Side-chain replacements in a minibinder against a bacterial Immunity protein 35 domain

The surface that this 71-residue minibinder covers on its target, a bacterial Immunity protein 35 domain-containing protein, consists of an exposed strand and neighbouring loops and helical turns rich in aromatic and charged residues. The binder pairs its third strand with that target strand and lays its helix alongside.

Target sequence: MTDLLTLAFEWRKSNGYIDKGGVIVLLDYEIQGWVDLLRNPEHWEPGCIAITEDGTLYKAIGGNSYDGADRWQILEKI

Starting binder: NPRRGVKLKRFTVIEVELRRNLKGEWQAHIRLELEDLEGREYEDFHILPLGGSFEKVDRFFRRVANSVEPQ

Predicted starting complex, target first:
């Protein structure tokens, strides 16, 4: 958990996304991307973790690797 | 609270950059602009592996294209 927050922050720092808002998406501790607002779970692999800048975590659940995920499920709010 | 997908009017590929990651693996860094049916625009950024084929890139674009309403 702390490792994911650190990864997201370090990516924002290295890429100029500090204070840009939005949501970092990771899979297996690897950065998968960033979106300005979390939508369309089907654009992502099931199992992705999304972290908002304020620290809320979501998981992409359901679906399959071909069609993408069915929905974002909230995991925790920090 | 699962979030649901929205339907898109269009999407535009703004930039594709090929980079090697720290492990020496090639990745496509893809920046998109998305427009929903209400005309709202937003930016997405994706990092996709290029492990000897474009299969993951193909799957990604298919997923995004499936969100677009026919014009």

All structures are modelled, and all effects on binding are computed from them rather than measured. Each step makes replacements in the baseline, the best binder so far.

The first step, R31H, alters a second-strand residue with no lasting target contact. Predicted binding stays about where it was, and the baseline stands. Histidine makes no lasting contact either, which probably explains the indifference.

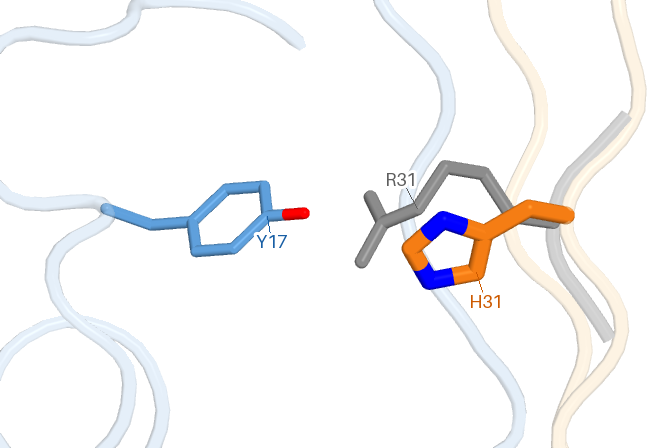
R31H near target Y17, with the old side chain gray, the new one orange and the target blue, as in all close-ups. Each close-up shows one of several predicted models, with close polar atoms joined by dashes; some don't hold up in repeat predictions, and the text doesn't count them.

H46F replaces a third-strand histidine that rests against target W44. With this replacement, engagement will likely be impaired. Phenylalanine still meets W44, but binder E43 loses contact with target W34 and a backbone hydrogen bond to target D36. The larger, nonpolar ring may disturb the seating of the strand.

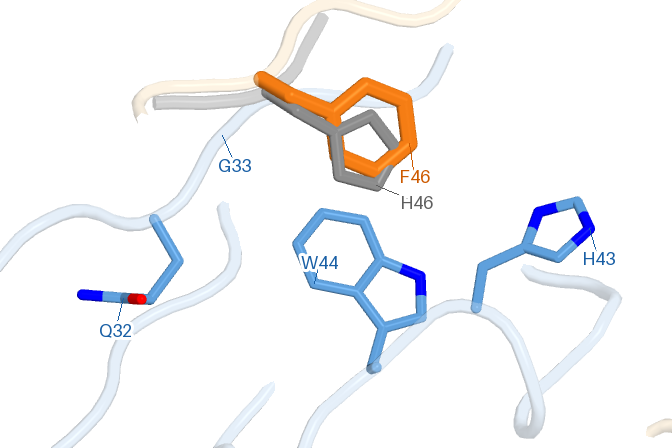
H46F with target Q32, G33, H43 and W44.

R31H+L34A combines the earlier replacement with the shortening of a second-strand leucine that grazes target H43. Computed affinity improves, and this design becomes the baseline. Neither new residue holds a target contact, but binder D44 gains a salt bridge to target R39, and binder R3 meets target Y58. Since R31H alone is neutral, L34A seems to make the difference here, perhaps by letting its neighbours settle.

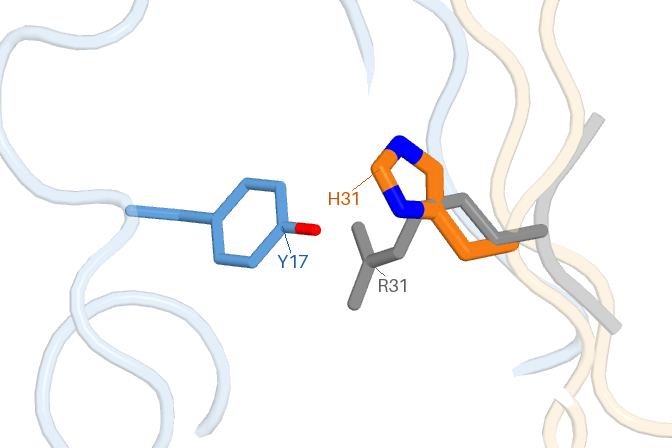
R31H beside target Y17.

D44W+H46W+R62Q changes binder D44, which touches target V35 and pairs with R39; binder H46, on target W44; and helix residue R62, which leans on and hydrogen-bonds to target Y66. Predicted binding goes down. The binder's tryptophan at 44 reaches target V35, H43 and W44 but forfeits the salt bridge, the one at 46 only skims the surface, and glutamine releases Y66. Any of these losses could be responsible.

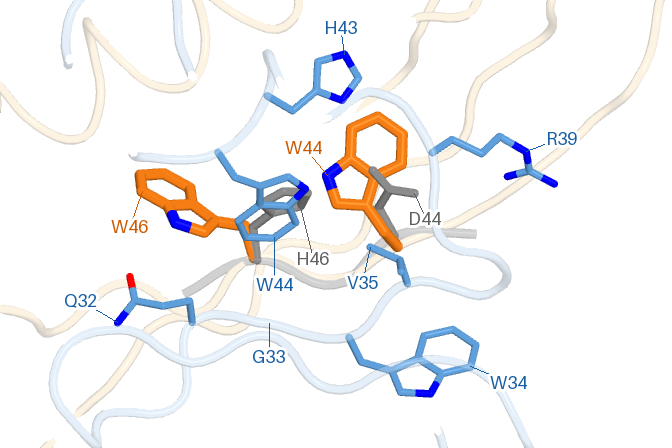
D44W+H46W with target Q32 through V35, R39, H43 and W44.

R63Y+V64T acts on the helix. Binder R63 lies against target E42, H43, D67 and G68, forms a salt bridge with E45 and bonds to the S65 backbone, while binder V64 touches target H43. Engagement is expected to be greatly impaired. Tyrosine retains only H43, and threonine loses contact. A rigid ring may fit this acidic site poorly, and threonine makes a nonpolar contact point more polar, but their effects cannot be separated.

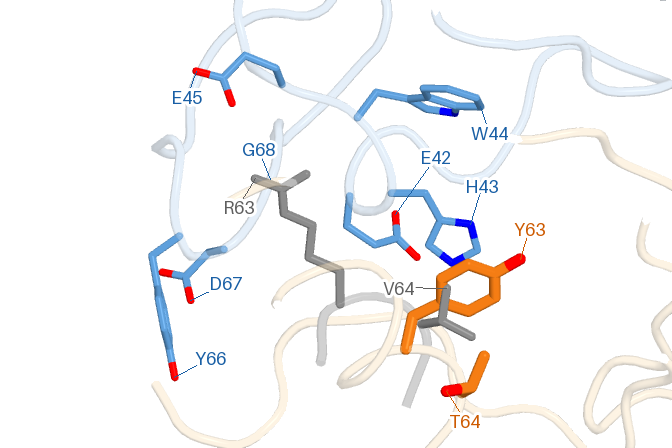
R63Y+V64T among target E42 through E45 and Y66 through G68.

F11L+E41I replaces a first-strand phenylalanine resting on target H43 and a third-strand glutamate that brushes target D36. Modelled affinity is essentially unchanged, and neither replacement is kept. Leucine gives up H43, while isoleucine remains at the margin of D36, suggesting that neither position contributes much.

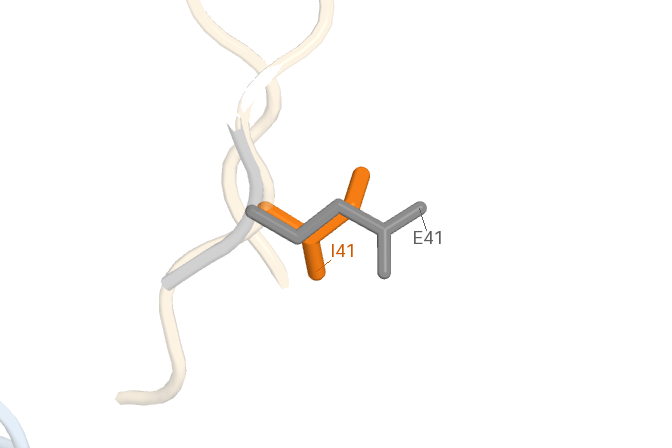
E41I, with no target residue near enough to draw.

F45V shrinks a third-strand residue that touches target W11 and pairs through its backbone with target W34. Predicted binding goes up, giving a new baseline. Valine keeps the backbone bond and lies against W34, binder I47 gains target W11 and G33, and binder R19 bonds to target N15. Beta-branched valine suits a strand, and its smaller size plausibly lets I47 move in against W11.

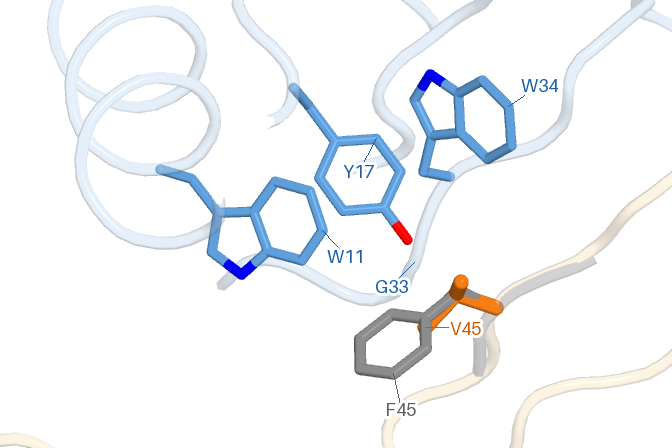
F45V with target W11, Y17, G33 and W34.

V6I enlarges a loop residue whose backbone hydrogen-bonds to target N40. If the binder takes it on, engagement will likely be impaired. Isoleucine holds no stable contact, and the salt bridge from binder D44 to target R39 disappears, although binder K7 gains one with target E42. The loop appears to shift at its neighbours' expense.

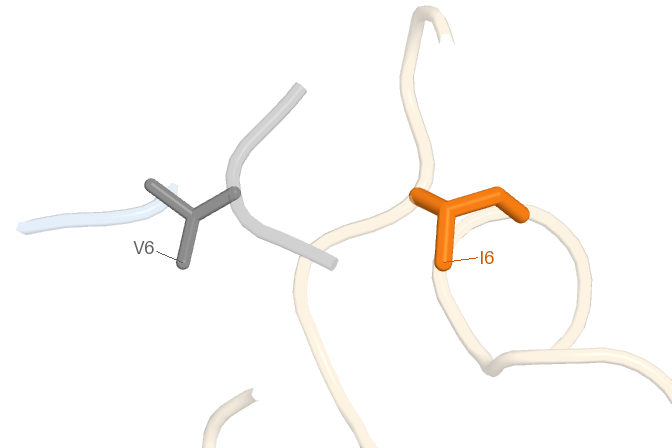
V6I, with the old binder laid onto the new pose and no target residue close enough to draw.

V6I+G51D revisits that N40-bonded position and also changes a loop glycine that has no regular target contact. Computed affinity is about unchanged, so the baseline remains. Binder I6 now keeps the bond and rests on target R39, to which the backbone of binder E43 also bonds. G51D seems to offset the cost of V6I, though the aspartate makes no contact that explains how.

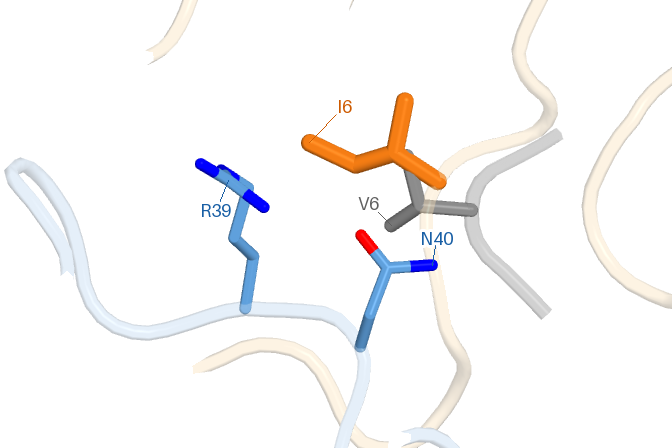
V6I beside target R39 and N40.

Y42W+I47L alters two third-strand residues: Y42 lies on target L37 and R39, and I47 on target W11, I31, Q32 and G33. Binding is predicted to fall. Tryptophan loses L37, and leucine loses G33 while keeping its backbone bond to Q32. The salt bridge from binder D44 also goes. Both sites may be sensitive to shape, though either could account for the decline.

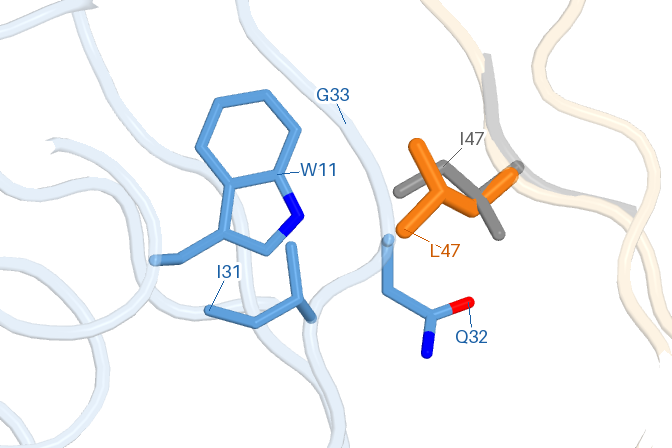
I47L with target W11, I31, Q32 and G33.

P2K+A34D+R63Y replaces a loop proline lying on target L38 and Y58, the alanine that now grazes target R39, and the arginine paired with target E45. Engagement will likely be severely impaired. The binder cannot be placed reliably, so its new contacts are unknown. R63Y recurs from an earlier large loss, which casts suspicion on it without isolating it.

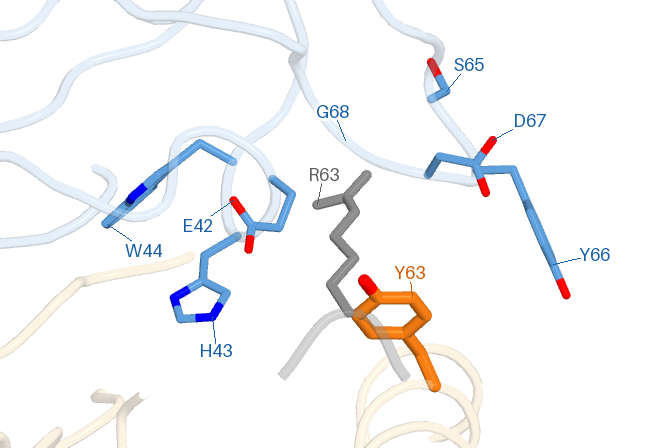
R63Y laid onto the earlier design's pose, with target E42 through W44 and S65 through G68.

R63N changes only that arginine, with its E45 salt bridge and broad contact across the adjoining target loop. Modelled affinity is roughly unchanged, and the baseline keeps arginine. Asparagine bonds to the backbones of target E42 and Y66 and touches D67, while binder K56 takes over the pairing with E45. A charge at 63 thus seems dispensable when other polar contacts compensate.

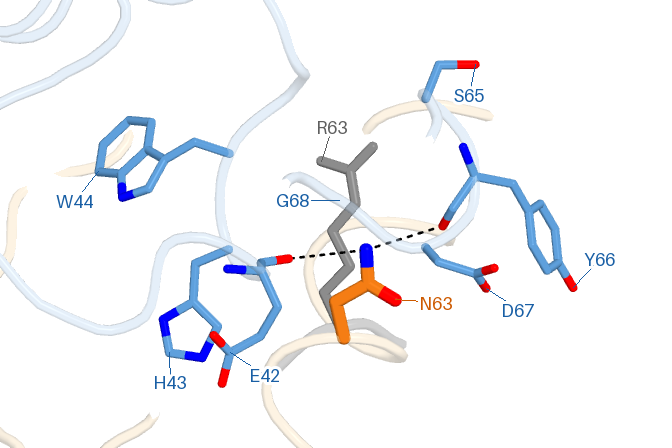
R63N with target E42 through W44 and S65 through G68.

V6I+A34L+G51D changes the valine bonded to target N40, the alanine bordering target R39 and the uninvolved loop glycine. Predicted binding rises, and all three enter the baseline. Binder I6 rests on R39 and keeps the N40 bond, the restored L34 brushes target R39 and H43, and binder S67 bonds to target E42. Because V6I+G51D is neutral, leucine appears to supply the gain. Its removal helped earlier, so the preference probably depends on the surrounding sequence; its light contacts do not explain the reversal.

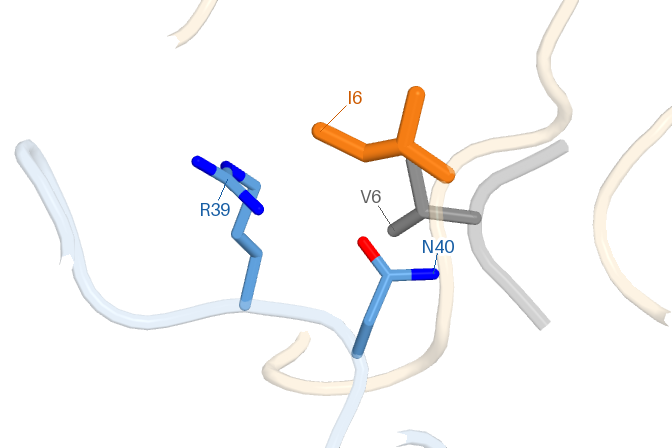
V6I with target R39 and N40.

L34D+E41N replaces that leucine, at the edge of target R39 and H43, and the glutamate near target D36. Engagement is expected to suffer greatly. Aspartate forms a salt bridge with target R39 and a hydrogen bond to N40, but binder I6 loses both of these partners. The new charge may compete with the loop for them, although a contribution from E41N, still barely reaching D36, cannot be excluded.

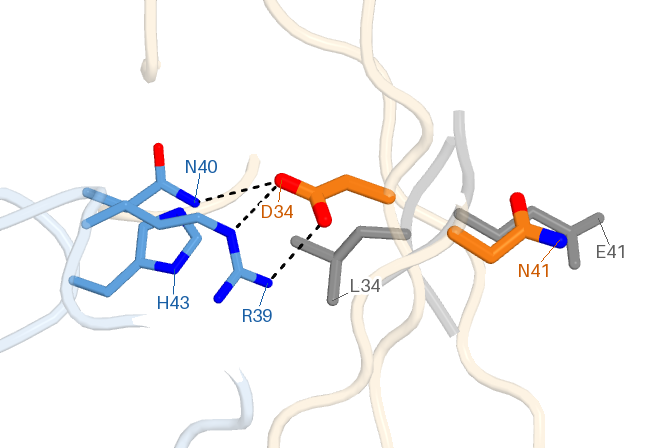
L34D+E41N with target R39, N40 and H43.

R3T+D44I+I47V changes a loop arginine on target W72, the aspartate on target V35 and R39, and the isoleucine spanning target W11 and I31 through G33. Computed affinity is reduced. Threonine only grazes target P41, isoleucine at 44 exchanges the salt bridge for contact with target W44, and valine retains only Q32. Lost reach and lost charge pairing are both plausible causes.

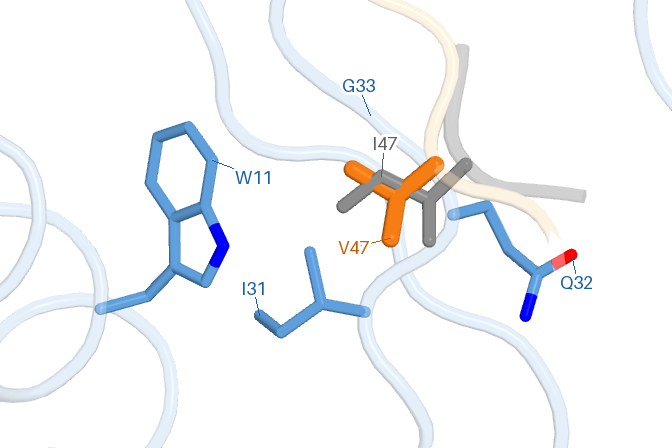
I47V with target W11, I31, Q32 and G33.

V45A+H46F+R62E replaces residues resting on target W34, W44 and Y66, respectively. Predicted binding drops sharply. Alanine keeps only its backbone bond to W34, phenylalanine stays on W44, and glutamate leaves Y66. H46F is unfavorable alone in the starting design, and the lost side-chain contacts probably add to its cost.

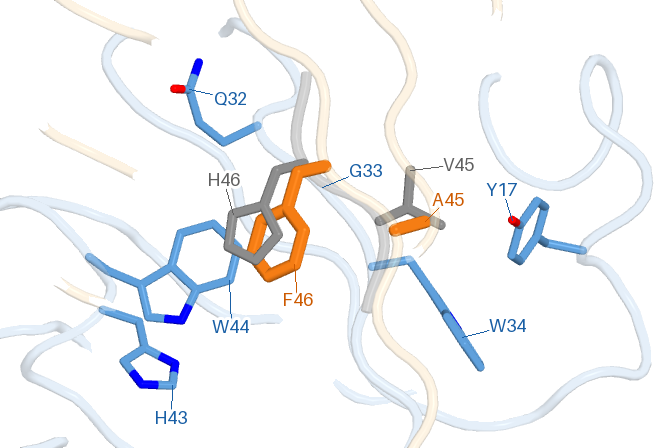
V45A+H46F with target Y17, Q32 through W34, H43 and W44.

The best design overall is the baseline set by V6I+A34L+G51D. It differs from the start by V6I+R31H+F45V+G51D, has a confidently modelled interface and is predicted to bind far better.

Final binder: NPRRGIKLKRFTVIEVELRRNLKGEWQAHIHLELEDLEGREYEDVHILPLDGSFEKVDRFFRRVANSVEPQ

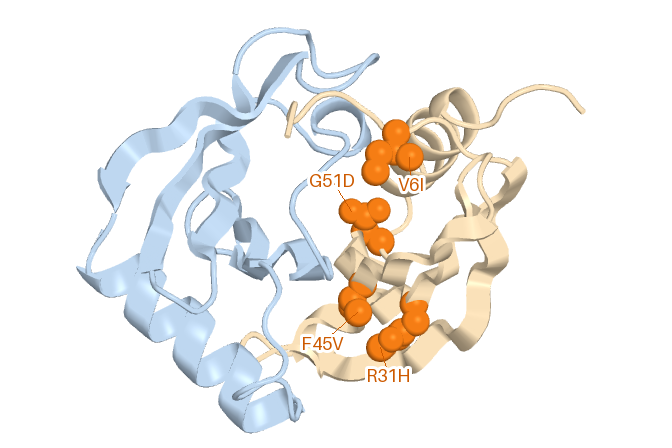
The final complex, with the target pale blue, the binder pale orange and side chains that differ from the start as orange spheres.

The predictions favor a binder whose strand positions 43, 45 and 47 pair with the backbone of target D36, W34 and Q32. Along that strand they prefer compact valine to phenylalanine at 45, and histidine to phenylalanine at 46. Combined replacements suggest, less firmly, keeping Y42 against target L37 and R39, an acidic D44 for R39, and I47 for its reach to target W11. On the binder helix, they support R62 on target Y66, V64 on target H43, and a hydrogen-bonding arginine or asparagine at 63. Binder I6 is favored in the company of L34 and D51, but not alone. The replacements to avoid, each seen only in combination, are tyrosine at 63, aspartate at 34, alanine at 45 and bulky tryptophans along the pairing strand.